The target is arsenate reductase from Neisseriaceae.

Target sequence: MSKIVILYHNNRCSKSRAALALLQVRGIKTQVVNYLDVAPTFEELQNIFTKLGTDSPRSMMRVKDSLYRELGLDNAELSDDDLLKAIAEHPTLLERPIAVIGDKAAVGRPLENIEALL

Starting minibinder sequence: MSRAEREFRRLLRRAREIYREFRRYPGARDSAIVVFAYYSPYEDLDVRDEARLEEAIEDLREAIRYAYSKAEERYEAGEPEELEVLRRILGQ

This is the structural model for those sequences.
Amino acid sequence: MSKIVILYHNNRCSKSRAALALLQVRGIKTQVVNYLDVAPTFEELQNIFTKLGTDSPRSMMRVKDSLYRELGLDNAELSDDDLLKAIAEHPTLLERPIAVIGDKAAVGRPLENIEALL
Amino acid sequence: MSRAEREFRRLLRRAREIYREFRRYPGARDSAIVVFAYYSPYEDLDVRDEARLEEAIEDLREAIRYAYSKAEERYEAGEPEELEVLRRILGQ
Repeated sequence: MSKIVILYHNNRCSKSRAALALLQVRGIKTQVVNYLDVAPTFEELQNIFTKLGTDSPRSMMRVKDSLYRELGLDNAELSDDDLLKAIAEHPTLLERPIAVIGDKAAVGRPLENIEALL
Repeated sequence: MSRAEREFRRLLRRAREIYREFRRYPGARDSAIVVFAYYSPYEDLDVRDEARLEEAIEDLREAIRYAYSKAEERYEAGEPEELEVLRRILGQ
């Protein structure tokens, strides 16, 4: 049974398009999630965070985005769940692209992070 | 023309050239497609849009970095053509 990559994708983002193009040219079965059209649930975001294996949900967030600052998300006292809920409420906060395959995930910045999962 | 505009046009020309050359090598197909995905949205860029111009410069630099990284991998694997082409395009 071939593995399926779930790609959290924004077509307006060049890095996200590059990830999709790479997966397609390699013939890898890909489920594209247009996360700005259908916002990920809190549970989906928890799953991504777990599979990334990083110390903070900030690794999957657009921390340079003005909304991030406006919502005060740089506050060190915020919990992981607080941050993940903020993404669920404001999907534009999600960093892209993110690829999920099996028990692993990677943020494609740089694209080689996604390539390492394949 | 501004410095940013000159840089953008230089980078765009280089990205196009990398794409054109890399598609000639079966082993560089992935790199060619990735480079194309990076530069193709900027073919019609209005350079007066400062935010988009800055974004384009960043993305084009990333495309070139990516192509160089893959060319180095292929060089280490005994296939030097892509790296030789990149050095010529980049003036190195």

All structures and effects described here come from computation, not from experiment.

Introducing p.Val34Asn into the binder sharply lowers its predicted affinity for the target. Val34, on the binder's second helix, rests against target Leu22 and Leu111, whereas the variant cannot be placed reliably on the target. A polar amide is probably a poor match for two leucines, which offer its side chain no hydrogen bonds. The starting sequence remains the working design.

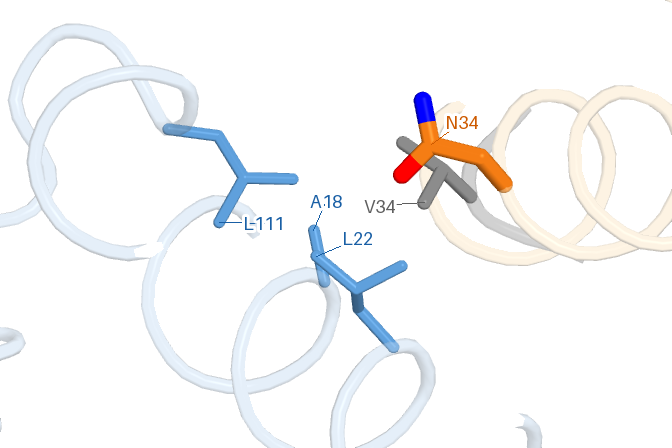
The p.Val34Asn variant is laid onto the earlier pose, with the old side chain gray, the new one orange, and target Ala18, Leu22 and Leu111 blue. The close-ups each come from a single predicted structure, whose polar contacts are dashed; a bond that most other predictions lack is treated as absent in the text.

Introducing p.Tyr66Arg is predicted to lower binding. On the binder's third helix, Tyr66 lies against target Leu111, Glu112 and Glu115 and hydrogen-bonds to Glu115. Arginine keeps the leucine contact and forms a salt bridge with that glutamate, but it also approaches target Arg26. Repulsion and the loss of the ring may outweigh the new ion pair.

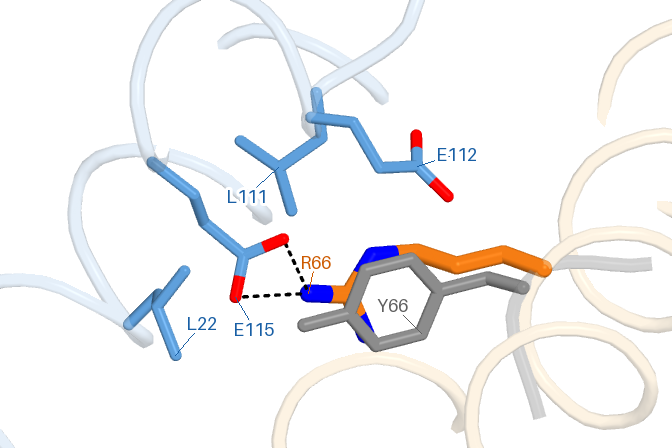
Mutation p.Tyr66Arg is shown with target Leu22, Leu111, Glu112 and Glu115.

Given p.Ser69Ala, the variant is expected to roughly equal the working design in binding. Serine and alanine both merely graze target Glu112, so the hydroxyl seems to contribute little. Binder Asp30 gains a contact with target Val25 without evident benefit, and Ser69 stays.

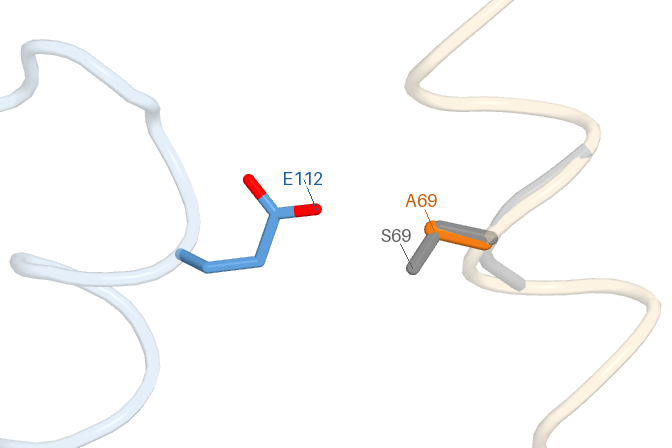
Mutation p.Ser69Ala is shown beside target Glu112.

Introducing p.Arg29Gln into the binder lowers its computed affinity. Arg29 leans on target Val25, while glutamine finds no lasting partner. The long hydrocarbon stem of arginine plausibly supplies a nonpolar contact that the shorter side chain cannot reach.

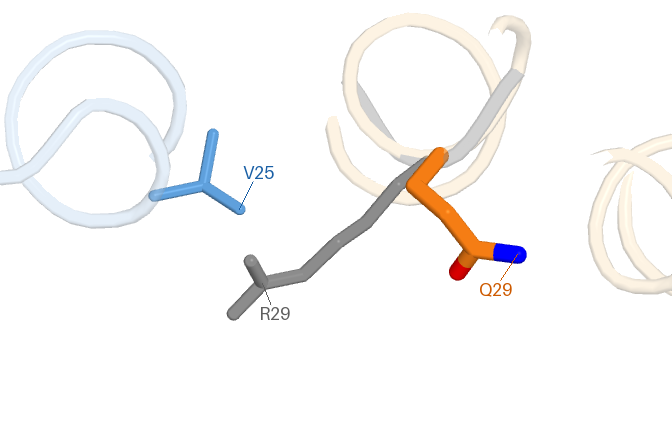
Mutation p.Arg29Gln is shown beside target Val25.

Introducing p.Asp30Asn is predicted to raise binding. Asp30 touches target Leu22 and pairs with target Arg26; asparagine instead settles against target Val25. Farther along the helix, binder Ala37 and Ser40 engage target Arg17, and binder Pro41 meets target Ser14, while binder Arg29, Ile33 and Val34 lose contacts with target Val25, Ala21 and Leu111, respectively. The helix appears to reseat in a way that is worth more than the salt bridge. This variant becomes the working design.

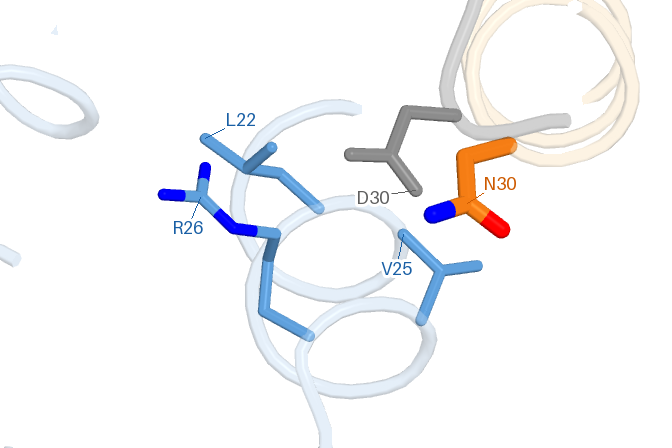
Mutation p.Asp30Asn is shown with target Leu22, Val25 and Arg26.

Given p.Asp59Glu, the variant is expected to fall far short of the working design in binding. Asp59 hydrogen-bonds to target Ser14 and forms a salt bridge with target Lys15. Glutamate preserves the charge, yet no dependable binding mode emerges. One extra methylene probably carries the carboxylate out of position.

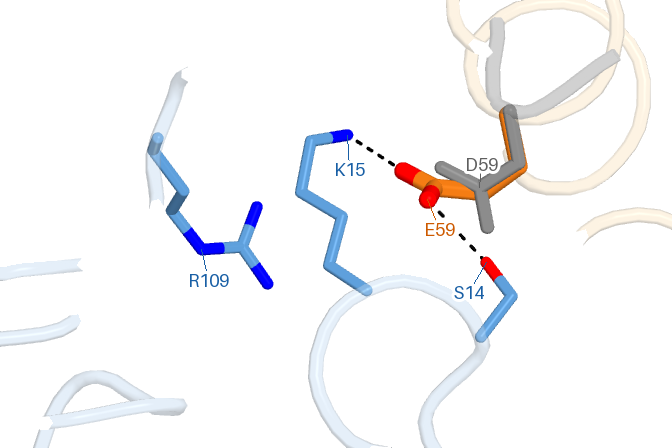
Mutation p.Asp59Glu is shown with target Ser14, Lys15 and Arg109.

Introducing p.Lys70Glu into the binder lowers its modelled affinity. Lys70 forms a salt bridge with target Glu115, and the mutation turns this into an encounter between two negative charges. Binder Glu62 picks up a salt bridge with target Lys15, but that apparently does not compensate.

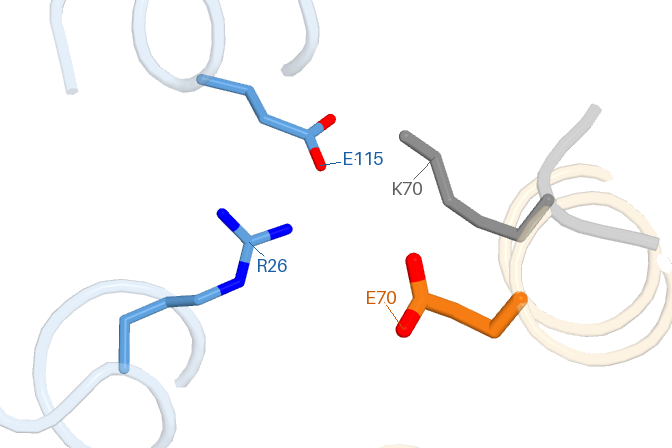
Mutation p.Lys70Glu is shown with target Arg26 and Glu115.

Introducing p.Ala37Thr is predicted to leave binding about the same. Threonine retains alanine's contact with target Arg17 and adds target Ala18. Among other shifts, binder Arg29 and Val34 recover earlier contacts, while binder Ser40 loses its hydrogen bond to target Arg17. Gains and losses seem to cancel, and Ala37 is kept.

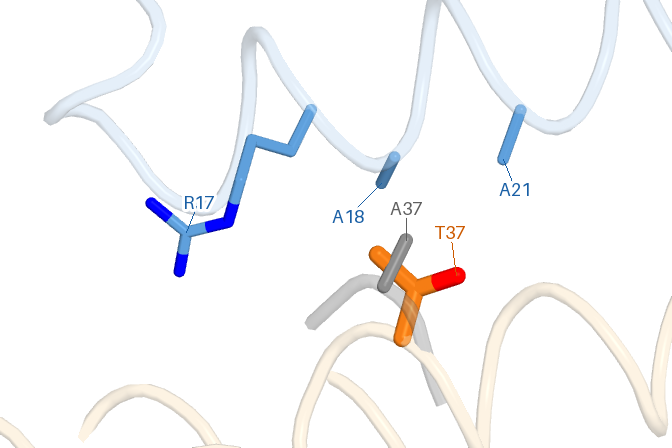
Mutation p.Ala37Thr is shown with target Arg17, Ala18 and Ala21.

Given p.Ala37Leu, the variant is expected to bind far more weakly than the working design. Alanine sits against target Arg17, but with leucine the complex has no trustworthy arrangement. Taken with the threonine result, this suggests that the gap between the helices accepts only a small side chain.

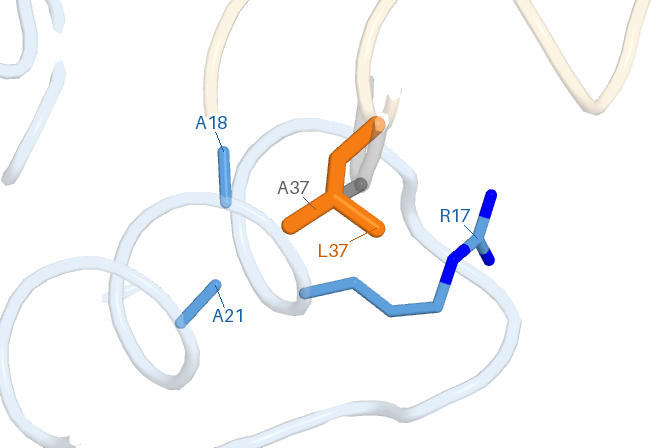
Mutation p.Ala37Leu is shown with target Arg17, Ala18 and Ala21.

Introducing p.Tyr66Trp into the binder greatly raises its predicted affinity. In the working design, Tyr66 rests only on target Leu111, whereas tryptophan spans target Leu22, Leu111, Glu112 and Glu115. A like-charge approach between binder Glu62 and target Glu112 disappears, although another arises between binder Lys70 and target Arg26. The broad indole probably covers the leucine patch better than either tyrosine or arginine. Trp66 joins Asn30 in the working design.

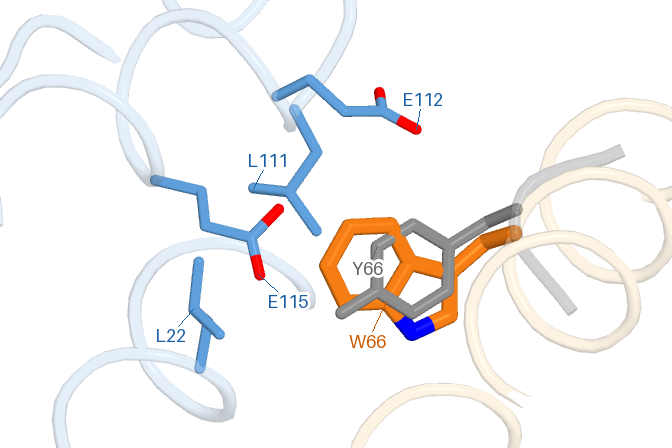
Mutation p.Tyr66Trp is shown with target Leu22, Leu111, Glu112 and Glu115.

Introducing p.Glu58Met is predicted to lower binding greatly. Glu58 only brushes target Lys15, and methionine makes no persistent contact, while binder Glu62 again nears target Glu112. Longer-range attraction to the lysine may be lost, but the contacts do not explain so large an effect.

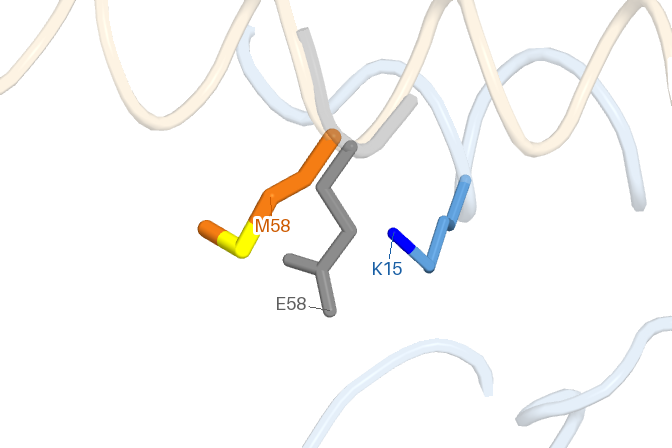
Mutation p.Glu58Met is shown beside target Lys15.

Given p.Arg65Val, the variant is expected to fall far below the working design in binding. Arg65 forms a salt bridge with target Glu112, which the short, uncharged valine cannot replace, and binder Tyr38 also parts from target Lys15. The missing ion pair is the likely cause, perhaps compounded by valine's low helix propensity.

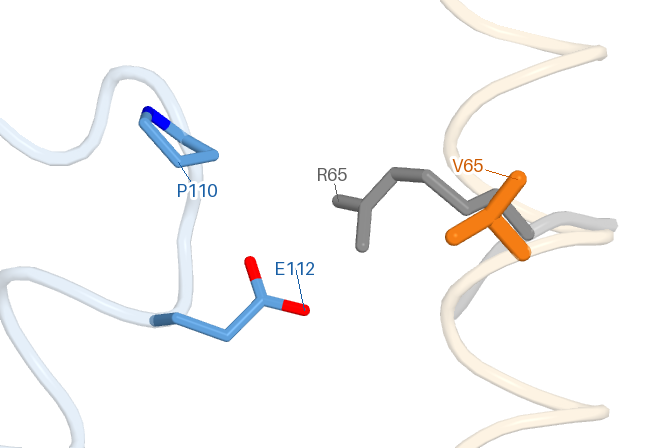
Mutation p.Arg65Val is shown with target Pro110 and Glu112.

Introducing p.Glu62Trp into the binder steeply lowers its computed affinity. Glu62 lies just within reach of target Lys15, Pro110 and Leu111, and with tryptophan the binder's placement becomes uncertain. Light contact need not mean spare room: the indole may crowd this site, and it also removes a negative charge near the lysine.

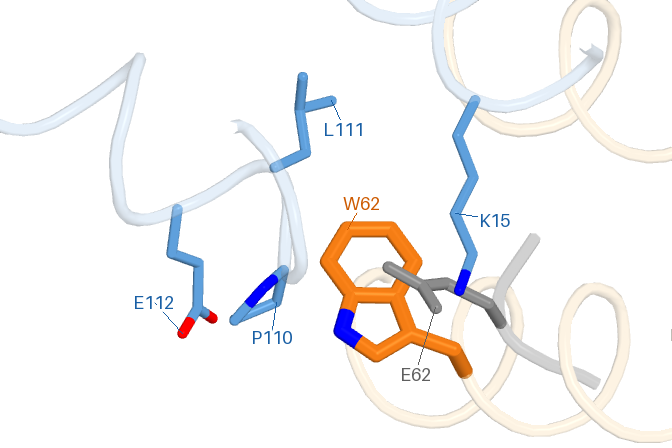
Mutation p.Glu62Trp is shown with target Lys15, Pro110, Leu111 and Glu112.

Introducing p.Tyr42Lys is predicted to weaken binding severely. Tyr42 lies against target Ser14. Lysine substitutes a hydrogen bond to that serine, and binder Pro41 loses its own contact with it. A flexible cation probably covers this surface less well than a ring, particularly near the target's positive Lys15 and Arg17.

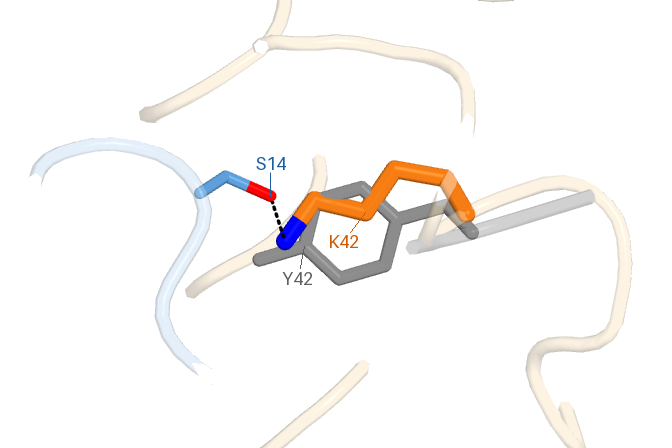
Mutation p.Tyr42Lys is shown beside target Ser14.

Given p.Ser40Phe, the variant is expected to trail the working design in binding by a wide margin. Ser40 hydrogen-bonds to target Arg17, whereas phenylalanine holds no stable contact. Binder Trp66 also leaves target Leu22 and Glu112. New hydrogen bonds from binder Ala37 and Trp66 apparently cannot repay these losses, which suggests that position 40 suits a small polar group.

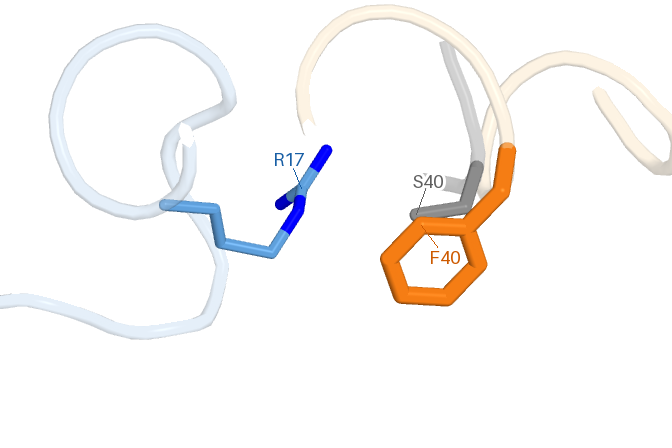
Mutation p.Ser40Phe is shown beside target Arg17.

Introducing p.Glu62Tyr into the binder greatly lowers its modelled affinity. Where glutamate makes only glancing contact, tyrosine presses against target Pro110, Leu111 and Glu112, hydrogen-bonding to the Leu111 backbone and to Glu112. However, binder Arg65 loses its salt bridge, and binder Trp66 loses target Leu22 and Glu112. As with tryptophan here, a bulky ring seems to disturb more than it adds.

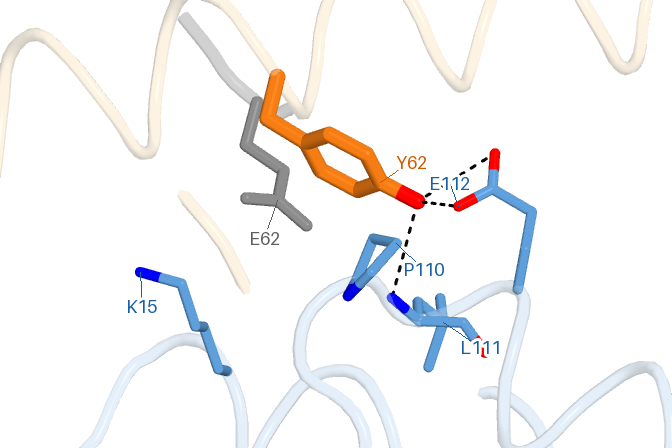
Mutation p.Glu62Tyr is shown with target Lys15, Pro110, Leu111 and Glu112.

Introducing p.Pro41Ile is predicted to raise binding. Both residues contact target Ser14 and Arg17, and binder Trp66 actually loses packing against target Leu22, Glu112 and Glu115, so the contacts do not account for the gain. Isoleucine restores a backbone NH and may steady the helix or fill the site better. The mutation is carried into the working design.

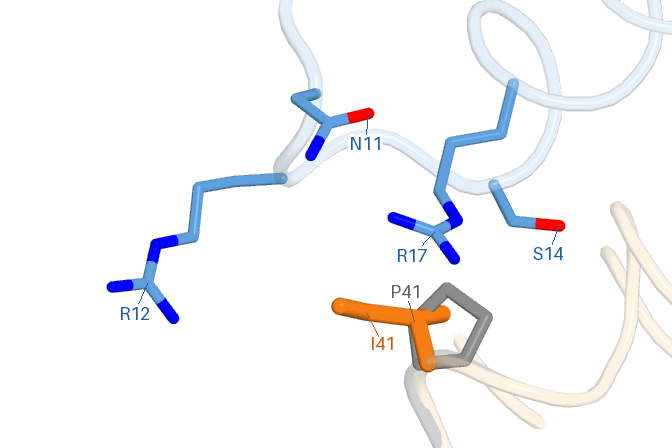
Mutation p.Pro41Ile is shown with target Asn11, Arg12, Ser14 and Arg17.

Given p.Ile33Arg, the variant is expected to bind about as well as the working design. Arginine rests on target Val25 as isoleucine does, presumably through its nonpolar stem. A new salt bridge between binder Glu58 and target Lys15 brings no clear advantage, and Ile33 is retained.

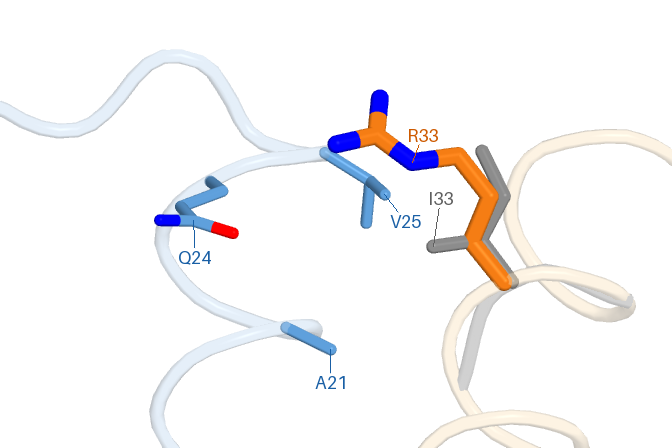
Mutation p.Ile33Arg is shown with target Ala21, Gln24 and Val25.

Introducing p.Asn30Trp into the binder sharply lowers its predicted affinity. Asn30 fits against target Val25, but the tryptophan variant finds no convincing position on the target. Since both aspartate and asparagine are accommodated, excess bulk is the likely difficulty.

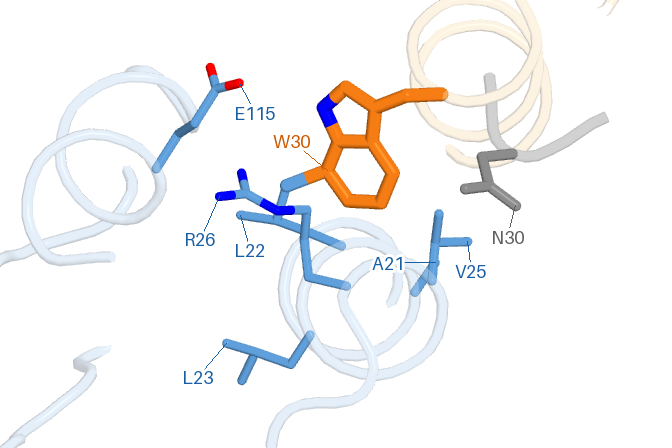
Mutation p.Asn30Trp is shown with target Ala21, Leu22, Leu23, Val25, Arg26 and Glu115.

The best design overall is p.Asp30Asn/p.Pro41Ile/p.Tyr66Trp. It is predicted to bind far better than the starting design, and its interface is modelled with confidence.

Final sequence: MSRAEREFRRLLRRAREIYREFRRYPGARNSAIVVFAYYSIYEDLDVRDEARLEEAIEDLREAIRWAYSKAEERYEAGEPEELEVLRRILGQ

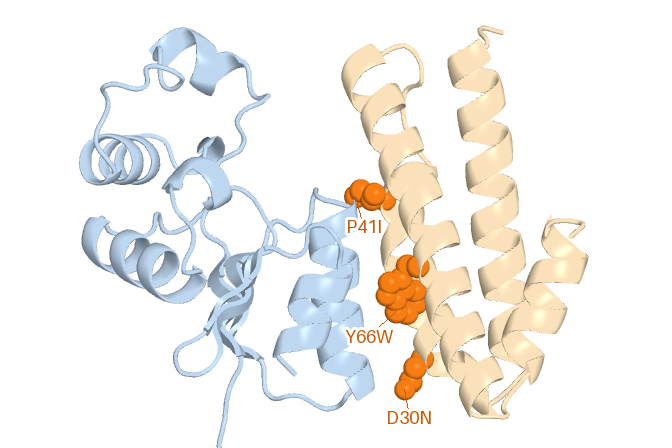
The final complex is shown with the target pale blue, the binder pale orange, and the side chains changed by p.Asp30Asn/p.Pro41Ile/p.Tyr66Trp as orange spheres.

Against this target, the predictions favor two binder helices that cover a nonpolar patch and match the charges around it. Target Leu22 and Leu111 are best served by hydrophobic valine at binder position 34 and a broad aromatic at 66, with binder Tyr38 alongside. On the target's positive side, the favored binder residues are aspartate at 59 for Ser14 and Lys15, serine at 40 for Arg17, and isoleucine at 41 and tyrosine at 42 over Ser14. On the negative side, binder Arg65 and Lys70 pair with target Glu112 and Glu115. Near target Val25, the binder does best with a compact, neutral asparagine at 30, while position 33 accepts isoleucine or arginine.

The predictions disfavor bulky side chains at binder positions 30, 37, 40 and 62, a polar amide at 34, glutamine at 29, a longer acid at 59, and positive charge at 42 or 66. They also favor keeping the charges at 65 and 70, along with binder Glu58 and Glu62, whose replacements prove costly even though their contacts look slight.